Researcher: The target is a VOC family protein, with this sequence: MAFTLEQLDHIVLTVANIHATTDFYTEVLGMDIVTFSGRTALKFGDQKINLHQRGHEFEPKACRPTPGAADLCFITLTPMEEVVEYLNLLKVHIEEGPVERAGAVGKLMSVYIRDPDQNLIEISNYV

The starting design is a 65-residue minibinder: QLSRSQERQLRKLVRVLVNAREEGDEELFAAIRAFIKRRIERDGGAWREAVKRINPRAYEEFLAD

Backbone model:
Amino acid sequence: MAFTLEQLDHIVLTVANIHATTDFYTEVLGMDIVTFSGRTALKFGDQKINLHQRGHEFEPKACRPTPGAADLCFITLTPMEEVVEYLNLLKVHIEEGPVERAGAVGKLMSVYIRDPDQNLIEISNYV
Amino acid sequence: QLSRSQERQLRKLVRVLVNAREEGDEELFAAIRAFIKRRIERDGGAWREAVKRINPRAYEEFLAD
Repeated sequence: MAFTLEQLDHIVLTVANIHATTDFYTEVLGMDIVTFSGRTALKFGDQKINLHQRGHEFEPKACRPTPGAADLCFITLTPMEEVVEYLNLLKVHIEEGPVERAGAVGKLMSVYIRDPDQNLIEISNYV
Repeated sequence: QLSRSQERQLRKLVRVLVNAREEGDEELFAAIRAFIKRRIERDGGAWREAVKRINPRAYEEFLAD
């Protein structure tokens, strides 16, 4: 009677401005835009982030769809020193890090930035 | 071959490179130039051809060997 979850397939972010979000996630984070039936998503690895425009969310939706409410950690194989260099070249403020953190599988070396809605974005290597 | 996301990131870097020169931000200009040149050296012809395609004038002026 029990069931088992295998992975997180996607999340939804509600955003103030879809174009600001897609520009950031593609240019800074290297994600791909996918569009379907008038909807926009950001794809990376085997996951995606679906986007809802604040005030025009698709149903069903989160109870309190709020821009800036997310705190997300992404894993990259890009060495952290190259990540930091790229962020600095784009003048993306690094709020904290590099610092060690505990991840789901082991220790992380992480930096923290903000997206256009002030969601907290952690970018990490496993160490 | 560069992925679509890599090409978008490179387009952004080239735009910031040109803007930095135009605005006289020599420290930023030098940093971006060095970063792009290292990628061309490390990753070879695909990155070089992509920069040439994106902005041939900037390539010849700032990034050619």

How does it sit on the target?

Modeller: Every structure and binding outcome here is a prediction from a modelled interface, not a measurement. The binder uses two helices. On helix 1, S5 and Q9 hydrogen bond to the target backbone at G30 and E27, respectively. Binder R8 rests against target T26 and I33, K12 forms a salt bridge with target E27, and L13 meets target Y86 and L89.

On helix 2, L28, I32 and F35 gather around target L89, with F35 also reaching E85 and Y86. Salt bridges border this patch: binder R38 pairs with target E85, R39 and R42 with target E82, and the loop residue D25 with target K91.

Researcher: What does S5G do in the binder's first helix?

Modeller: It is predicted to be beneficial. Serine lies against target G30 and hydrogen bonds to its backbone. Glycine gives that up and makes a hydrogen bond from its own backbone to D32, on a target strand. Glycine usually costs a helix some stability, but losing the side chain may allow a closer approach here. This mutant becomes the parent, the design that new mutations are added to and compared with.

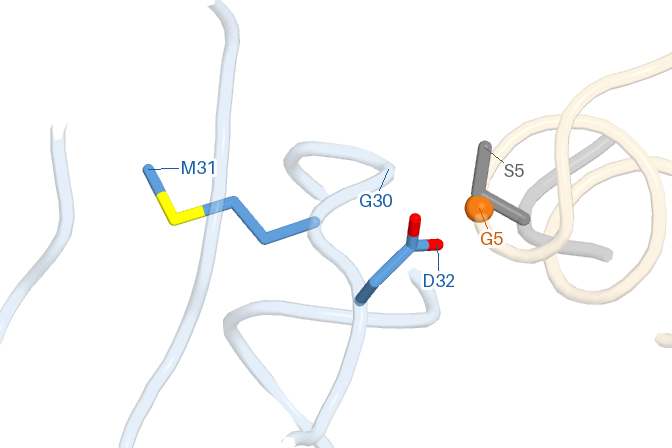
S5G near target G30, M31 and D32, with the old side chain in gray, the new residue in orange and target residues in blue. Dashes in these pictures mark polar contacts in a single prediction; the text counts only contacts that most of the models share.

Researcher: What about R38Q, on helix 2?

Modeller: That mutant ranks worse than the parent and is set aside. Arginine forms a salt bridge with target E85, whereas the shorter, uncharged glutamine finds no lasting partner on the target. The lost charge pair is the likely cost.

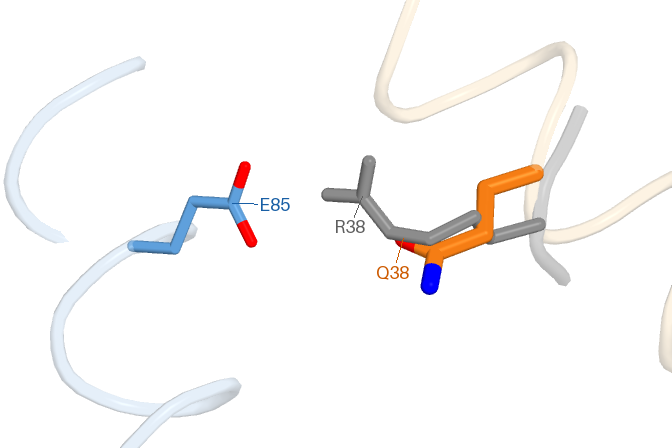
R38Q shown with target E85.

Researcher: And R38S at the same position?

Modeller: It scores below the parent too, so R38 stays. The bridge to target E85 again disappears, and the small serine puts nothing in its place. Since polar side chains of different sizes both fall short, I infer that this position benefits from arginine's charge, its reach, or both.

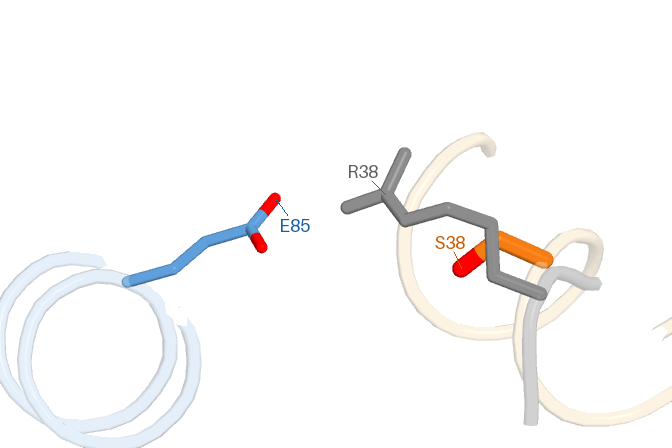
R38S shown with target E85.

Researcher: How does L28Y, earlier in helix 2, fare?

Modeller: It ranks better and joins S5G in the parent. Leucine touches target L89 and K91. Tyrosine keeps both contacts and adds a hydrogen bond to the backbone of L89, although binder I32 loses its contact with that residue. A ring with a polar tip plausibly suits this spot, where the end of a target helix offers both nonpolar surface and accessible backbone.

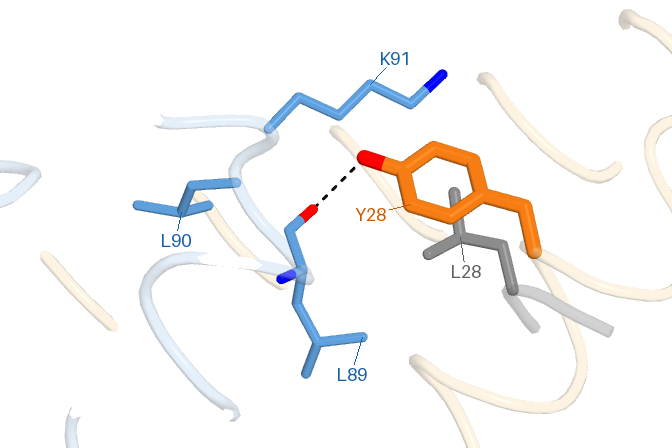
L28Y beside target L89, L90 and K91.

Researcher: Back on helix 1, what happens with K12Q?

Modeller: The mutation is predicted to be deleterious. Lysine lies along target E27 and L90 and forms a salt bridge with E27. Glutamine retains only the L90 contact. That suggests lysine does two jobs, with its hydrocarbon stem covering surface and its charged tip meeting the acid. The parent keeps K12.

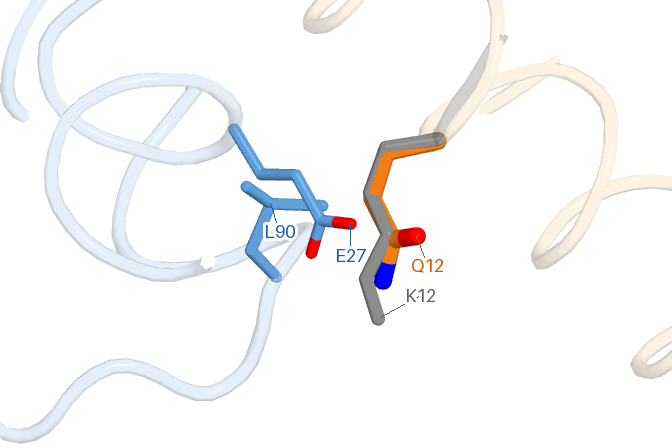
K12Q with target E27 and L90.

Researcher: What about V16I, a turn further along?

Modeller: This mutant scores above the parent. Both valine and isoleucine only graze target L89 and L90, so the contacts do not explain the gain. The extra carbon might fill a little space near those leucines, or isoleucine might suit the helix better, but both ideas are conjecture. The parent now carries S5G, V16I and L28Y.

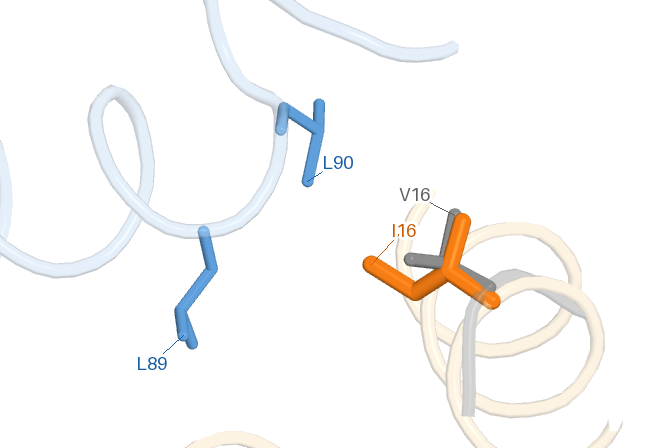
V16I near target L89 and L90.

Researcher: How does F35L, on helix 2, compare?

Modeller: It ranks far worse and is dropped. In the parent, the phenylalanine ring spreads across E82, E85, Y86 and L89 on one face of a target helix. With leucine, the binder has no reliable predicted placement, so I cannot describe new contacts. Leucine is still hydrophobic, which suggests that the ring's size and flat shape matter.

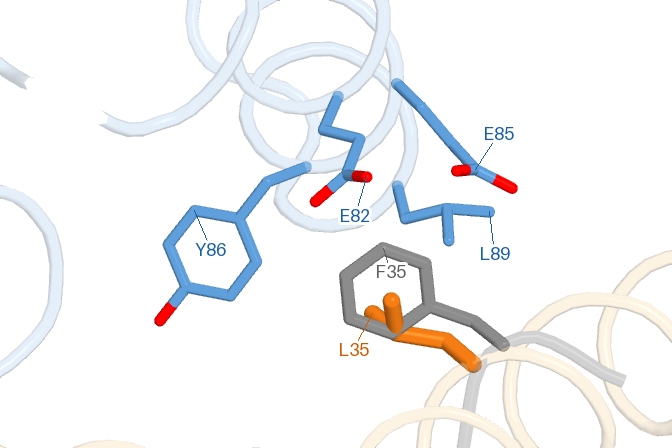
F35L with target E82, E85, Y86 and L89.

Researcher: What is the effect of R8K, on helix 1?

Modeller: It is predicted to be neutral. In the current parent, arginine leans on target T26, and lysine does the same. One long, positive side chain apparently substitutes for the other, and the parent is unchanged.

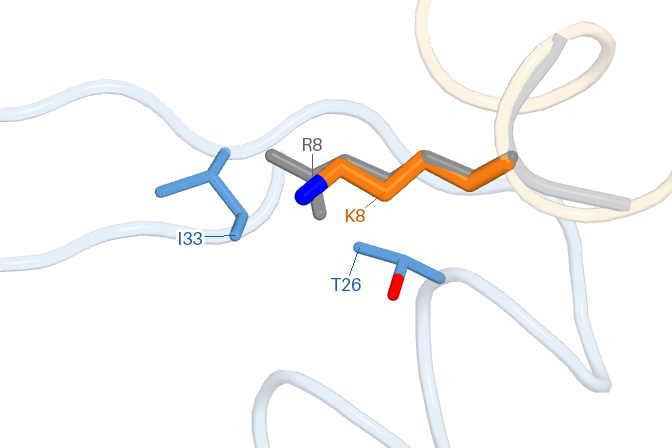
R8K near target T26 and I33.

Researcher: And R8L, which removes the charge?

Modeller: That also ranks level with the parent. Leucine preserves the contact with target T26, so a modest nonpolar touch seems to serve as well without the charge. With no gain from the mutation, R8 remains.

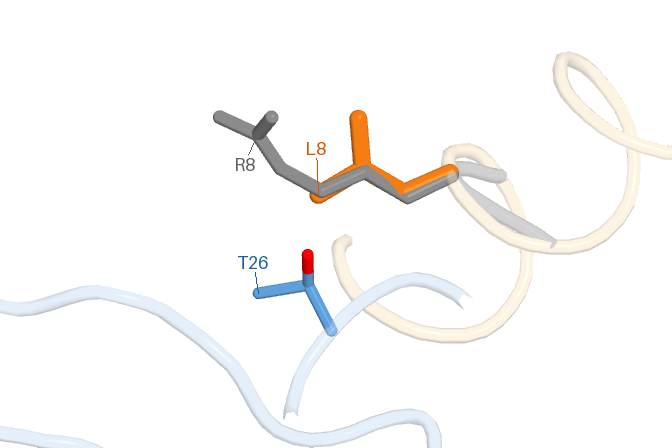
R8L beside target T26.

Researcher: What does R4K do, near the start of helix 1?

Modeller: It scores about the same as the parent and is not kept. Arginine only brushes target D32 and I33, and lysine brushes just D32. Elsewhere, binder R8 gains a hydrogen bond to target T26, without a clear benefit. Position 4 appears peripheral, though this is a conservative substitution.

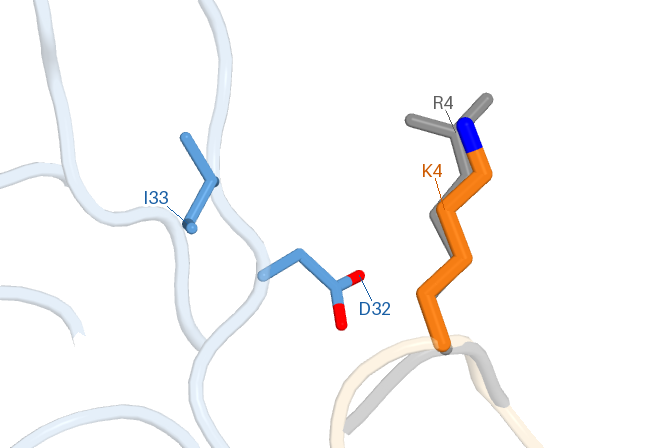
R4K near target D32 and I33.

Researcher: How does F35I fare on helix 2?

Modeller: It is predicted to be strongly deleterious, so F35 stays. The parent's ring contacts with target E82, E85, Y86 and L89 give way to a complex too uncertain to interpret. Like leucine, isoleucine is a smaller, branched side chain that probably cannot cover the same surface.

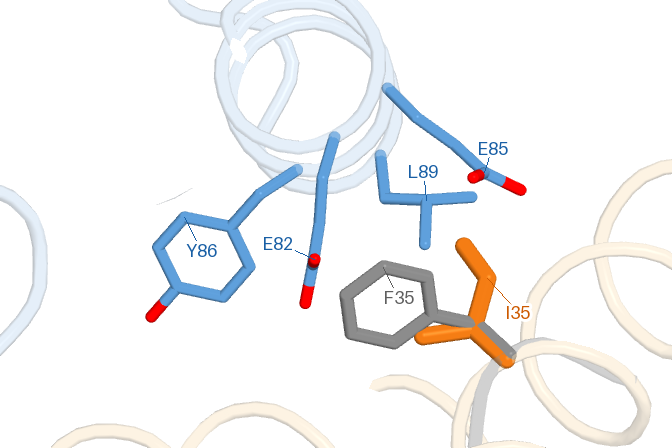
The F35I mutant laid onto the parent's pose, with target E82, E85, Y86 and L89.

Researcher: What about Y28W, putting a larger ring on helix 2?

Modeller: The ranking hardly moves. Like tyrosine, tryptophan hydrogen bonds to the backbone of target L89 and lies against K91. It loses the nonpolar contact with L89, while binder I16 gains one with target L90. Those changes may offset each other, and either aromatic hydrogen bond donor seems acceptable. The parent retains Y28.

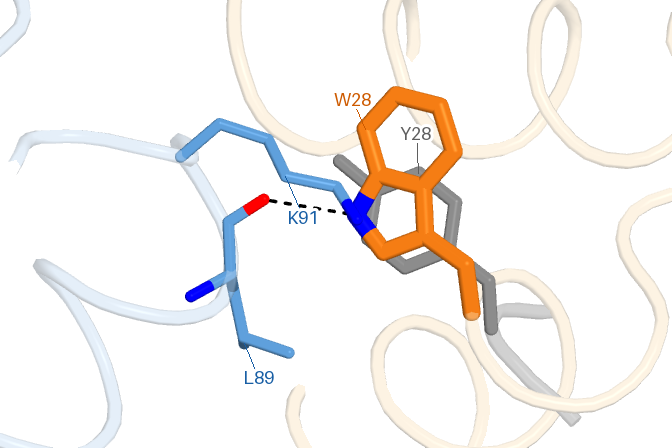
Y28W beside target L89 and K91.

Researcher: And R15K, on helix 1?

Modeller: This mutation is predicted to be neutral and is not carried forward. In the parent, R15 forms a salt bridge with target E27, while lysine makes no persistent target contact. The bridge therefore looks dispensable, perhaps because binder K12 already pairs with the same glutamate.

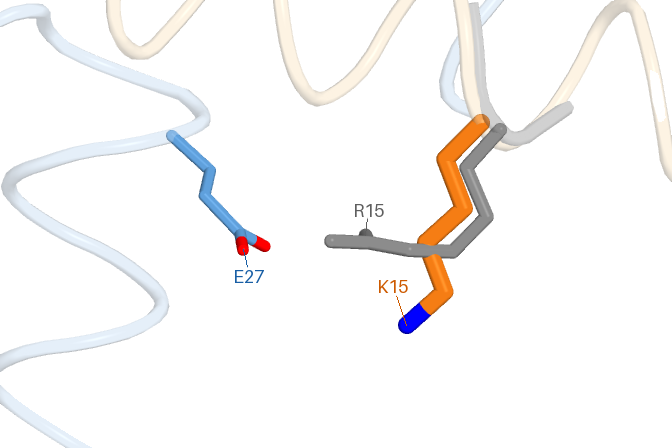
R15K shown with target E27.

Researcher: What happens with F35N, a polar substitution on helix 2?

Modeller: It scores far below the parent and is discarded. Asparagine hydrogen bonds to target E85 and still touches L89, but the ring's contacts with E82 and Y86 are gone. On the other helix, binder G5 also loses its backbone hydrogen bond to target D32. The new polar bond seems a poor exchange for broad aromatic coverage, which may help seat the whole binder.

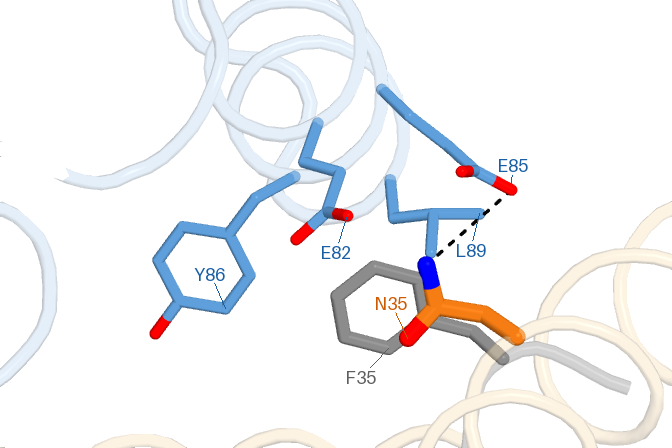
F35N with target E82, E85, Y86 and L89.

Researcher: How does Q9W, on helix 1, compare?

Modeller: It ranks far worse, and Q9 stays. In the parent, glutamine hydrogen bonds to the backbone of target V28 and nestles against G30 and Y86. The tryptophan mutant cannot be placed on the target with any certainty. My inference is that its bulky ring fits poorly between those residues and cannot reproduce the amide's hydrogen bond geometry.

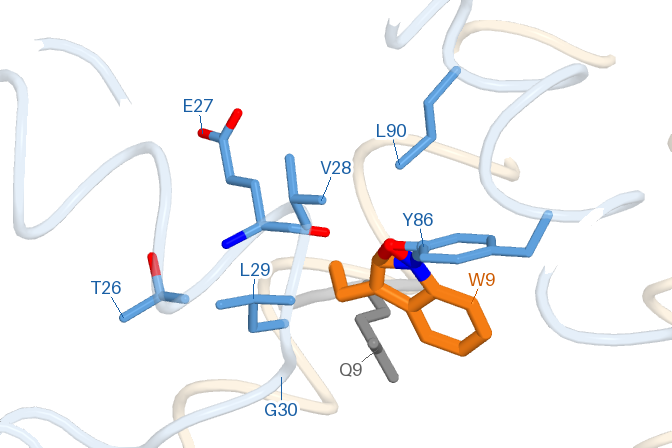
Q9W with the target stretch from T26 to G30, plus Y86 and L90.

Researcher: What does the charge reversal R42E do on helix 2?

Modeller: It is predicted to be neutral. Arginine's salt bridge with target E82 is replaced by two negative charges close together, which would ordinarily be unfavorable. The contacts do not account for this tolerance, though solvent exposure or nearby binder R39 might soften the repulsion. The parent keeps R42.

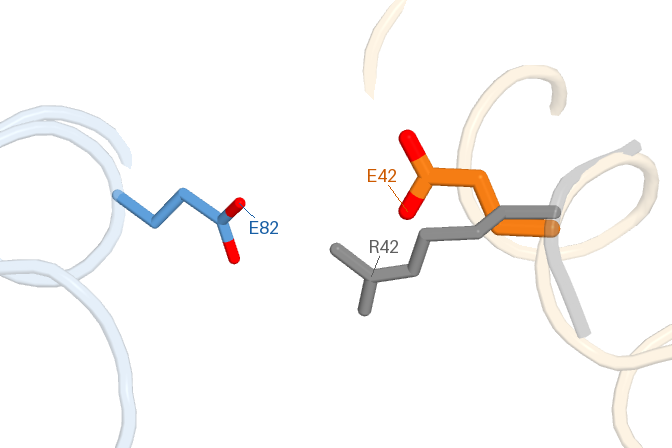
R42E shown with target E82.

Researcher: Which design ranks best overall?

Modeller: The one carrying S5G, V16I and L28Y. It ranks far better than the starting design, and its interface is predicted with confidence. Its sequence is: QLSRGQERQLRKLVRILVNAREEGDEEYFAAIRAFIKRRIERDGGAWREAVKRINPRAYEEFLAD

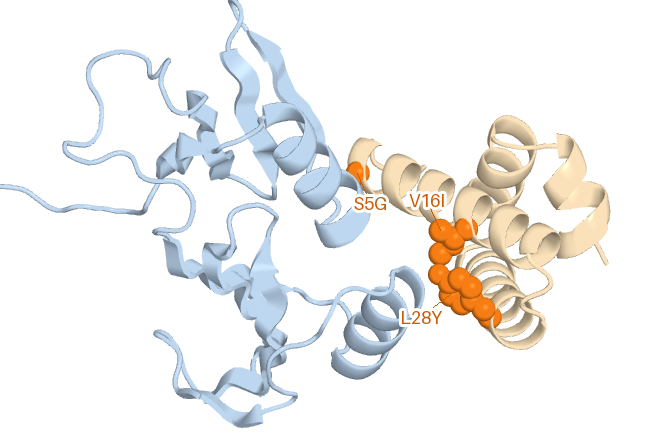
The whole final complex, with the target in pale blue, the binder in pale orange and the mutated positions G5, I16 and Y28 as orange spheres.

Researcher: What does this target want from a binder?

Modeller: The predictions most strongly favor keeping binder F35 and Q9. Position 35 wants a broad aromatic ring across the target helix from E82 to L89, and leucine, isoleucine and asparagine all carry a large penalty. At position 9, a slim glutamine that reaches the target backbone is much preferred to tryptophan, the only alternative tried.

Around these anchors, the predictions favor glycine at binder position 5, where the backbone meets target D32, and isoleucine over valine at 16. Position 28 suits an aromatic side chain that can hydrogen bond to the backbone of target L89, either tyrosine or tryptophan.

Long, positive side chains are favored at binder positions 12 and 38, facing target E27 and E85, and the uncharged replacements tried there are best avoided. Salt bridges are not equally valuable, however, since those from R15 and R42 can each be lost with little predicted effect. Positions 4 and 8 also tolerate the substitutions tried, while L13 and R39 touch the target but remain untested.